# Reading an Acidic, Leucine-Lined Surface: A Minibinder on Acyl Carrier Protein

The target is an acyl carrier protein from *Pseudobutyrivibrio*, a member of the family that carries growing acyl chains during fatty acid synthesis. Its binding site poses a mixed chemical problem. Leucines 52, 55 and 59 offer greasy surface, but Asp50, Glu53, Glu56, Glu62, Asp63, Glu71 and Glu75 surround them with negative charge. A binder must cover the first without leaving the second unanswered.

Every structure and every ranking below is calculated; nothing here has been measured at the bench.

Target sequence: MAACNYIYEMVEVGKMTILERLKNVLMNNYNVAEELFDGNTSFVDDLHLDSLELLEMILTIEDEFDITIPEEKVESITTINELVSVIENAEVAG

The binder is a 75-residue minibinder, and two of its helices face the target.

Starting binder: SIEALLPPGERPAYRRMMRRKQRLIDPLNALLDRTRAIIRAFAEKNGLSSKEERDLVRAALEVHKAGKAEIMAMP

Structure prediction before any mutation:
Amino acid sequence: MAACNYIYEMVEVGKMTILERLKNVLMNNYNVAEELFDGNTSFVDDLHLDSLELLEMILTIEDEFDITIPEEKVESITTINELVSVIENAEVAG
Amino acid sequence: SIEALLPPGERPAYRRMMRRKQRLIDPLNALLDRTRAIIRAFAEKNGLSSKEERDLVRAALEVHKAGKAEIMAMP
Repeated sequence: MAACNYIYEMVEVGKMTILERLKNVLMNNYNVAEELFDGNTSFVDDLHLDSLELLEMILTIEDEFDITIPEEKVESITTINELVSVIENAEVAG
Repeated sequence: SIEALLPPGERPAYRRMMRRKQRLIDPLNALLDRTRAIIRAFAEKNGLSSKEERDLVRAALEVHKAGKAEIMAMP
């Protein structure tokens, strides 16, 4: 019982840490206001990134987190939360 | 949009300029797509690391960004 709660809390903290690092990367490399970083924020609809800016973002993320995002998953990444989930999964698998 | 900030009489000329720029950007986009496909095939054939492949793609992207910037700077 206690071990299960501890594991749950560690997962939640990890997501918040990844989100914070992601915000820093995106704000440092793109001119995006901090108040626009909501978990449901869409890269295309809200941040107005085109396909090439998305490509550059993915490359930058892979470098920052030292991960490889499978090409097939890149196409499904629409929001900040989805990107966080992909990063989290890639770090665990790595 | 920038167009919405223009006086109505200037909007047709702005649209013509942007269409001309897009016609020049289209083959530049196609070049990047072909270059990425070549890099992917090269990386797979030669067993490049993910970082090596990313470095090649980033180099291609930087060339594309420079070319697009020149096109957008046209009067």

In the starting model, helix 1 places Leu32 on target Leu52 and Arg36 on target Leu55. Helix 2 supplies most of the charge: Arg54 pairs with Glu62 and Asp63, Arg58 with Asp63, Lys65 with Glu56, and Lys68 with Asp50. Each mutant below is built on the running best and ranked against it by predicted binding.

## Helix 2 along Leu59, Asp63 and Glu71

The first mutant is R58F + E62M + K68N, all on helix 2. It ranks lower, so the start remains the running best. Arg58 had packed on target Leu59 and paired with Asp63, Lys68 had paired with Asp50, and Glu62 had sat near Glu56, like charge beside like. The mutant's placement is too uncertain to read new contacts. Losing two positive charges beside acids probably hurts, whatever removing Glu62 might offer.

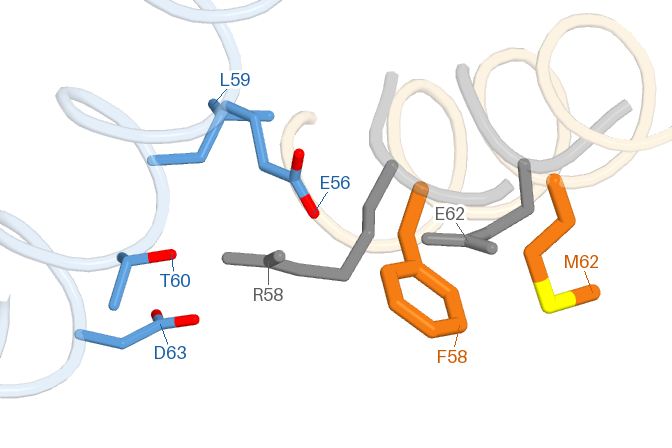
Binder changes R58F and E62M, laid onto the earlier design's pose, with the old side chains gray, the new ones orange, and target Glu56, Leu59, Thr60 and Asp63 blue. The close-ups each come from a single predicted structure, whose polar contacts are dashed; the text goes by what most predictions agree on, which may be fewer bonds.

Next comes E53F + V57K + H64M, also on helix 2. It ranks far higher and becomes the running best. Glu53 had no steady partner; Phe53 now packs on target Glu71. Val57 had rested on Leu55 and Leu59, and Lys57 instead forms a salt bridge with Glu71. Met64 touches Leu52 only lightly, where His64 had packed. On helix 1, Asn29 gains hydrogen bonds to Asp50 and to the backbone of Ser51. Replacing a negative charge and adding a positive one plausibly suits this acidic surface, but the three changes are not separated.

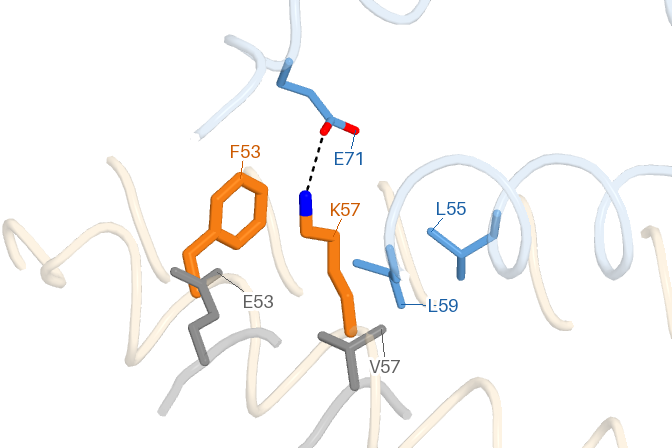
Binder changes V57K and E53F near target Leu55, Leu59 and Glu71.

## The leucine floor and its charged rim

The mutant I25L + L32G + R54I + L61Y spans both helices. It ranks far lower, and the running best stands. There, Leu32 packs on Ser51, Leu52 and Leu55, while Leu61 covers Leu52, Leu55 and Glu56. Arg54 packs on Leu59, pairs with Glu62 and hydrogen-bonds to Thr68; Ile25 only grazes Asp50. No reliable pose emerges for the mutant. Glycine has no side chain to cover leucine, and isoleucine cannot pair with an acid, so both are reasonable suspects.

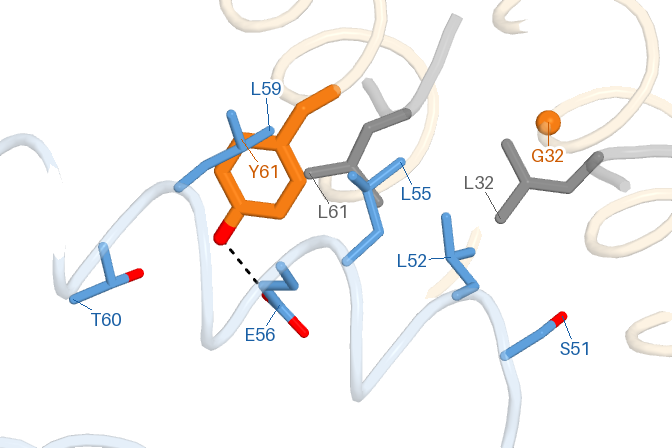
Binder changes L61Y and L32G near target Ser51, Leu52, Leu55, Glu56, Leu59 and Thr60.

L28E + R40K + R54K + K68F ranks far lower, leaving the running best in place. Arg40, on helix 1, had packed on Glu71 and paired with Glu75. Lys68, on helix 2, had paired with Asp50 and Glu53 while packing on Leu52. Leu28 had made slight contact with Leu52, and Arg54 held the contacts just described. The new arrangement cannot be modelled with confidence. Two of the changes keep their positive charge, so the likelier liabilities are the new negative charge at 28 and the lost positive one at 68.

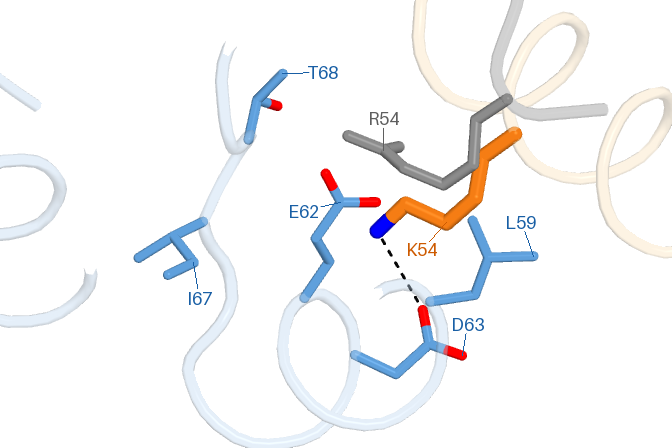
Binder change R54K near target Leu59, Glu62, Asp63, Ile67 and Thr68.

K57R + L61M + K65R, all on helix 2, ranks far lower, and the running best is kept. Yet the contacts look healthy. Arg57 pairs with Glu71 as Lys57 did, and adds Glu62 and packing on Leu55. Arg65 repeats the contacts of Lys65 with Glu56. Met61 trades Leu52 for Leu59, while Asn29 loses its hydrogen bond to the backbone of Ser51. These modest losses do not account for so large a drop.

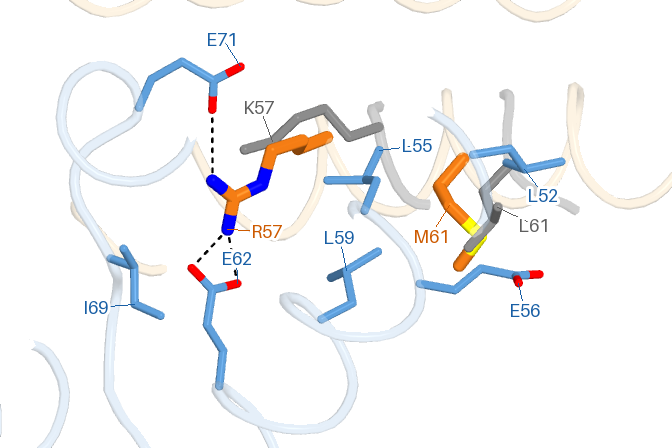
Binder changes L61M and K57R near target Leu52, Leu55, Glu56, Leu59, Glu62, Ile69 and Glu71.

L32I + R58Y + K68H also ranks far lower; the running best is unchanged. Ile32 keeps Ser51 and Leu55 but loses Leu52. Tyr58 replaces a salt bridge to Asp63 with a hydrogen bond, and gains packing on Leu59 and Asp63. His68 still packs on Leu52 but no longer pairs with Asp50 or Glu53. The loss of full positive charge at 58 and 68 is a plausible cost on this acidic surface.

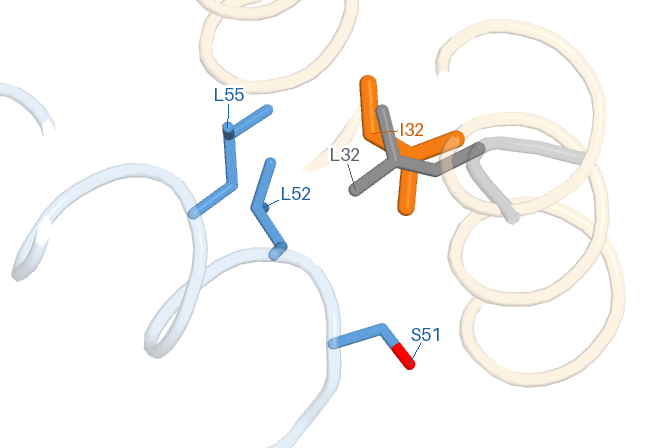
Binder change L32I near target Ser51, Leu52 and Leu55.

L32F + S50I + L61A changes one residue on helix 1 and two on helix 2. It ranks far lower, so the running best holds. Leu32 and Leu61 had both covered target leucines, whereas Ser50 had only brushed Thr68. The model cannot settle on a pose, so the new contacts are unknown. Alanine at 61 is simply smaller and offers less greasy surface, which may contribute.

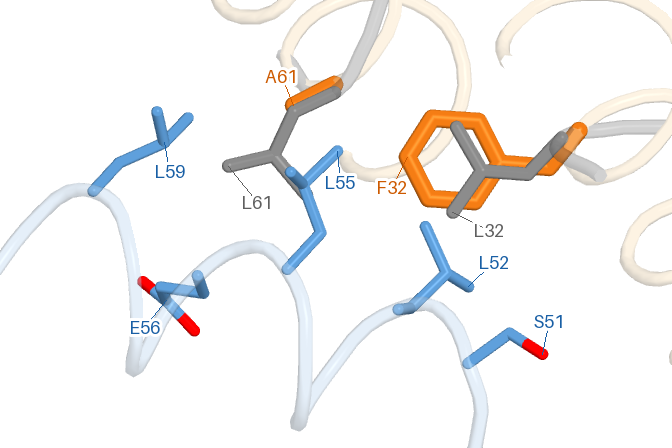
Binder changes L61A and L32F, laid onto the earlier design's pose, near target Ser51, Leu52, Leu55, Glu56 and Leu59.

R40M + R54Y + K68E ranks far lower, and the running best survives. Met40 still packs on Glu71 but loses the salt bridge to Glu75. Tyr54 keeps its packing on Leu59 but loses Glu62 and Thr68. Glu68 still packs on Leu52 but now sits close to Asp50, acid against acid. Three positive charges disappear and one negative charge arrives, a likely penalty here even though the greasy contacts persist.

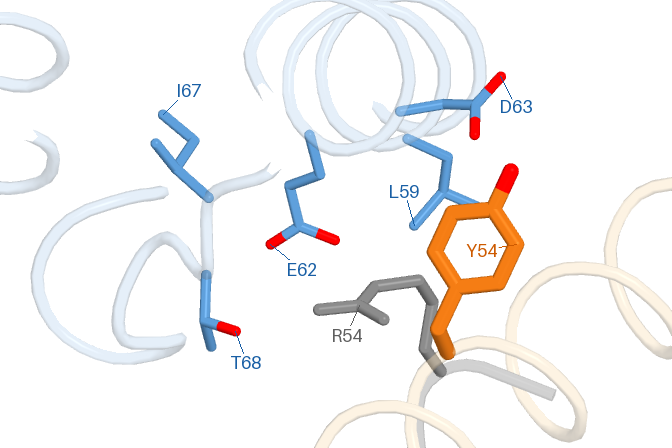
Binder change R54Y near target Leu59, Glu62, Asp63, Ile67 and Thr68.

R36E + F53E + L61F ranks far lower; the running best does not move. Arg36, on helix 1, had packed on Leu55 and paired with Glu71. Phe53 had packed on that same Glu71, and Leu61 had covered Leu52, Leu55 and Glu56. No dependable pose is available for the mutant. Two new acids in a region that already holds Glu71 probably repel, though the change at 61 may matter too.

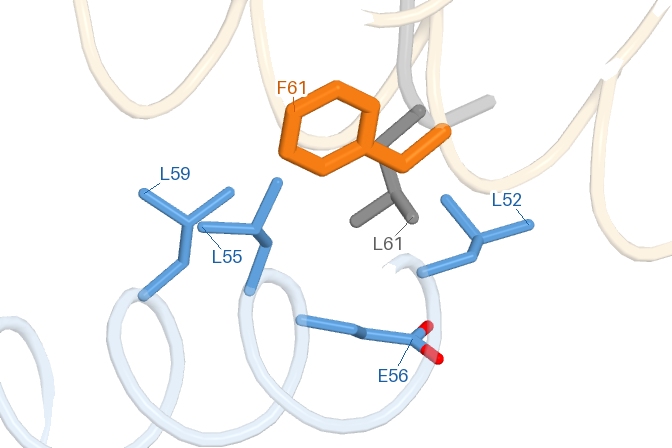
Binder change L61F near target Leu52, Leu55, Glu56 and Leu59.

L32I + F53Y + M64F ranks lower, and the running best remains. Ile32 still packs on Leu52 and Leu55, having lost Ser51. Tyr53 keeps its place on Glu71 and adds a hydrogen bond, while Phe64 touches Leu52 as lightly as Met64 did. Arg54 exchanges its salt bridge to Glu62 for ones to Asp63 and Asp66. Little of substance is lost, so the contacts leave this result unexplained.

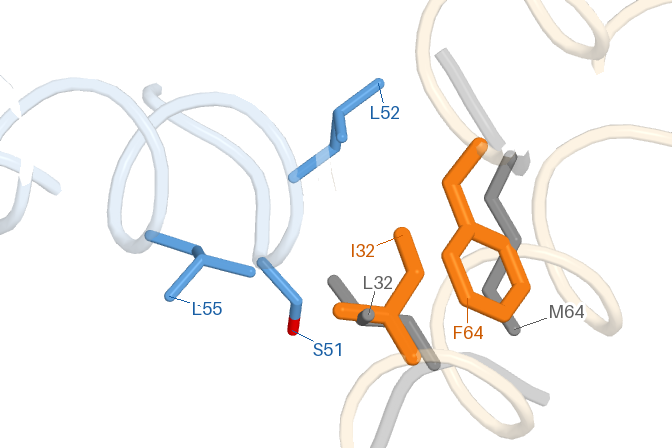
Binder changes L32I and M64F near target Ser51, Leu52 and Leu55.

N29Y + S50Y + L61M ranks far lower, and the running best carries on. Asn29 had hydrogen-bonded to Asp50 and to the backbone of Ser51 and Leu52; Tyr29 keeps only the bond to Asp50, and packs on Leu52. Tyr50 packs on Thr68 more firmly than Ser50 did. Met61 loses Leu52, and elsewhere Leu32 and Asp33 lose contacts with Ser51. The bulkier tyrosine at 29 may disturb this neighborhood, but the mutant cannot show that by itself.

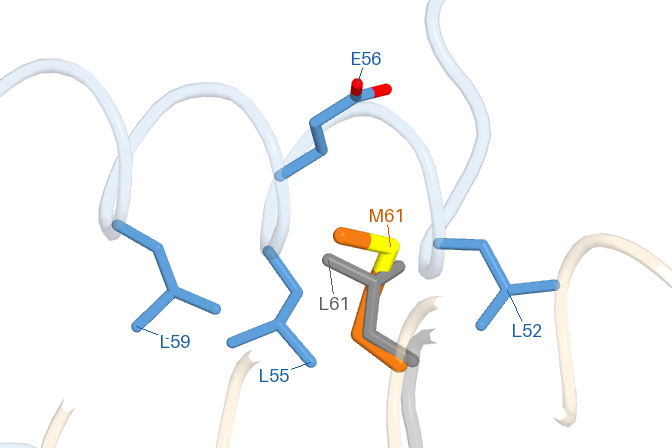
Binder change L61M near target Leu52, Leu55, Glu56 and Leu59.

D33H + R36Q + R58E ranks lower, leaving the running best as it was. His33 keeps the hydrogen bond that Asp33 makes to Ser51 and also packs there. Gln36 barely reaches Leu55 and no longer pairs with Glu71. Glu58 packs on Leu59, but the salt bridge to Asp63 is gone. Removing positive charge at 36 and reversing it at 58 is the likely weakness.

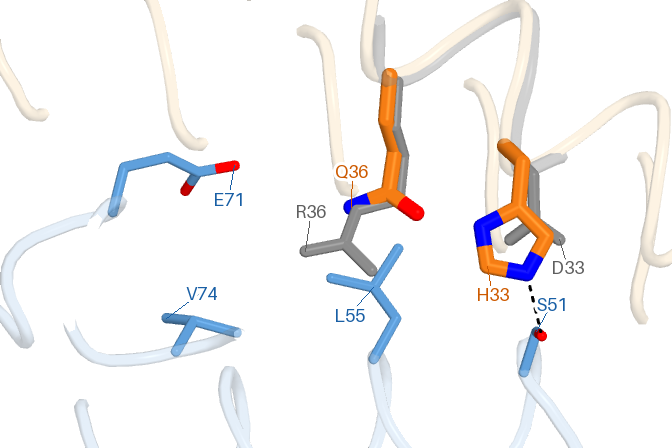
Binder changes R36Q and D33H near target Ser51, Leu55, Glu71 and Val74.

L31P + F53L + K57A ranks far lower, and the running best stays. Leu31, on helix 1, has no steady target contact, while Phe53 and Lys57 both engage Glu71. The mutant's pose is not trustworthy. Proline fits poorly inside a helix, so L31P may harm the binder's own fold rather than its contacts, which leaves the other two changes hard to judge.

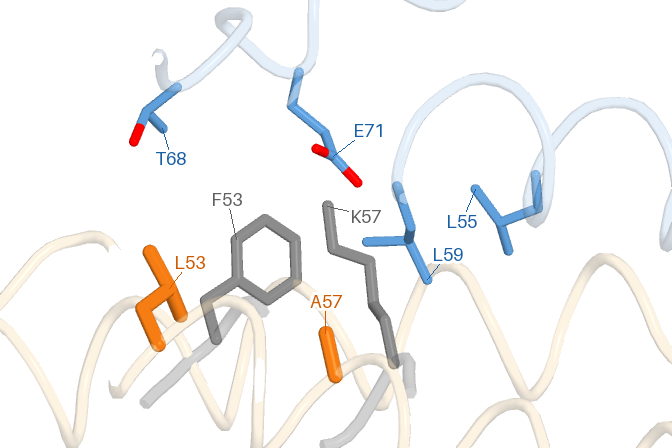
Binder changes K57A and F53L near target Leu55, Leu59, Thr68 and Glu71.

## Helix 1 between Ser51 and Val74

N29E + L32Y + D33N + R54M ranks lower, so the running best is retained. The whole pose shifts. Glu29 hydrogen-bonds to Ser51 and the backbone of Leu52, but no longer to Asp50. Tyr32 keeps only Leu55, and Asn33 has just faint contact with Leu55 and Glu71. Met54 packs on Leu59, Glu62 and Asp63 without any salt bridge. Arg36 gains a pairing with Glu62, while Arg40 loses Glu71 and Glu75. The reduced charge pairing at 54 and 40 probably weighs against it.

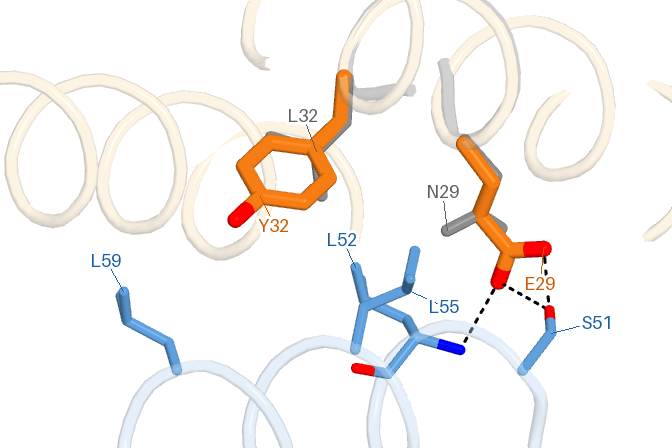
Binder changes N29E and L32Y, with the old binder laid onto the new pose, near target Ser51, Leu52, Leu55 and Leu59.

N29A + D33L + R36W + A66E ranks higher and becomes the running best. Ala29 gives up the hydrogen bonds of Asn29 but still packs on Ser51 and Leu52. Leu33 replaces one hydrogen bond to Ser51 with packing on Leu55, Glu71, Val74 and Glu75. Trp36 loses the salt bridge to Glu71 yet packs on Leu55, Leu59 and Glu71. Residue 66 has no steady target contact before or after. The gain plausibly reflects wider greasy coverage by Leu33 and Trp36, though neither is tested alone.

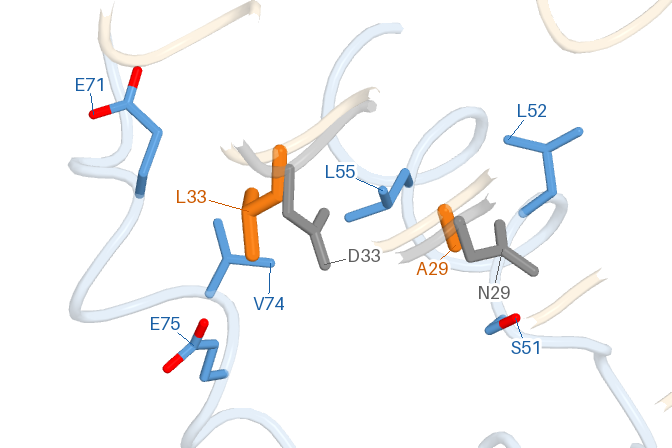
Binder changes N29A and D33L, with the old binder laid onto the new pose, near target Ser51, Leu52, Leu55, Glu71, Val74 and Glu75.

A29F + L33H + A37W, all on helix 1, ranks far lower, and the running best is kept. Phe29 packs on Ser51 and Leu55 but loses Leu52. His33 barely meets Glu71, giving up Leu55, Val74 and Glu75. Trp37 finds no steady contact where Ala37 had packed on Glu71, and Trp36 loses Glu71 as well. Large side chains at 29 and 37 may crowd this face, while the more polar His33 covers less of it.

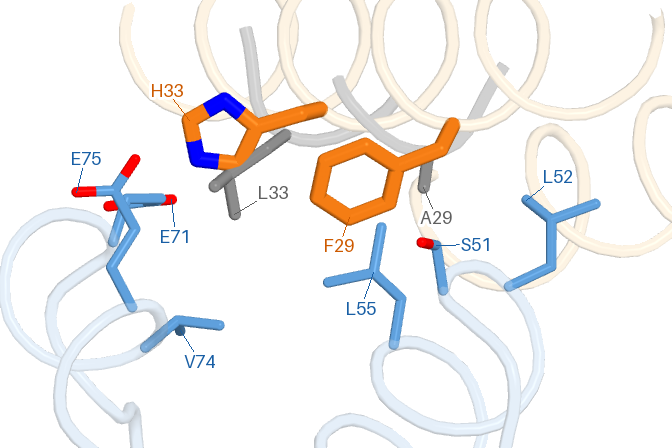
Binder changes A29F and L33H near target Ser51, Leu52, Leu55, Glu71, Val74 and Glu75.

L32I + F53I + K57R ranks lower, and the running best stands. Ile32 packs on Leu52 as well as Leu55. In this running best Phe53 packs on Thr68, and Ile53 loses that contact. Arg57 keeps the salt bridge Lys57 makes to Glu62 and adds a hydrogen bond to the backbone of Ile69, but no longer packs on Leu59. The loss of the aromatic ring at 53 is one possible cause; the mixed contacts do not settle it.

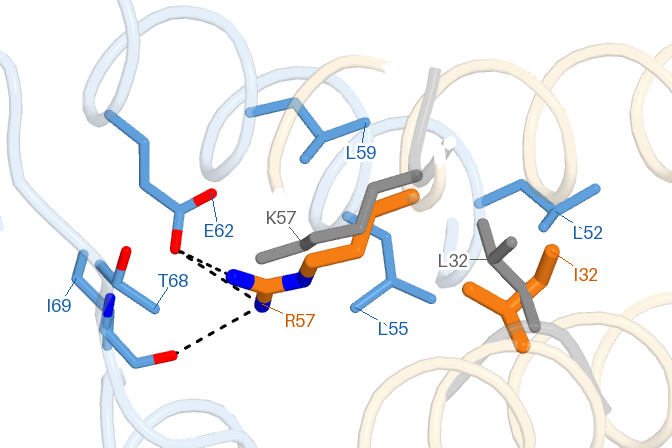
Binder changes K57R and L32I near target Leu52, Leu55, Leu59, Glu62, Thr68 and Ile69.

The overall best is therefore the N29A + D33L + R36W + A66E mutant, which also carries E53F + V57K + H64M. It ranks far higher than the start, and its interface is modelled with confidence.

Final binder: SIEALLPPGERPAYRRMMRRKQRLIDPLAALLLRTWAIIRAFAEKNGLSSKEFRDLKRAALEVMKEGKAEIMAMP

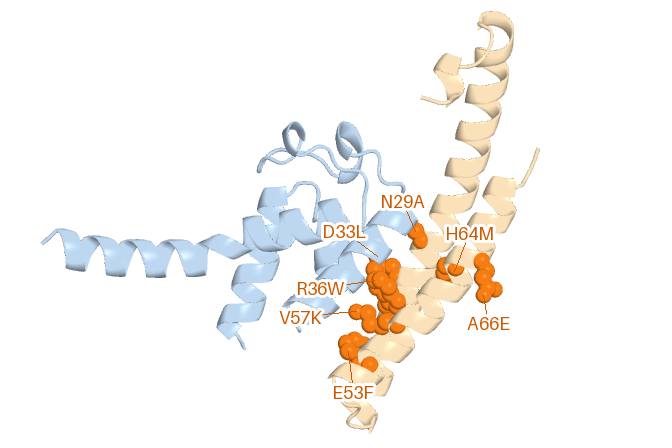
The whole final complex, with the target pale blue, the binder pale orange, and the side chains that differ from the start shown as orange spheres.

## What this target wants from a binder

The predictions favor a greasy helix 1 beside a largely basic helix 2. On helix 1, they favor small Ala29 against Ser51 and Leu52, Leu32 on Leu55, and Leu33 with Trp36 spread across Leu55 and Glu71. Arg36 also served earlier, but its changes to glutamate and glutamine came in lower-ranking mutants. Arg40 pairs with Glu71 and Glu72.

On helix 2, they favor positive charge at 54, 57, 58, 65 and 68, facing the target's acids, with Leu61 packed on Glu56 and Leu59. Phe53 is the best residue seen at its position; Glu, Tyr, Leu and Ile there all came in lower-ranking mutants.

What to avoid, on these predictions, is new negative charge facing the acids, lost basic residues at 54, 58 and 68, and bulk at 29. Even mild swaps such as L32I, L61M and K57R appear only in mutants that rank lower. Because changes always came in groups, these are patterns, not proven effects of single residues.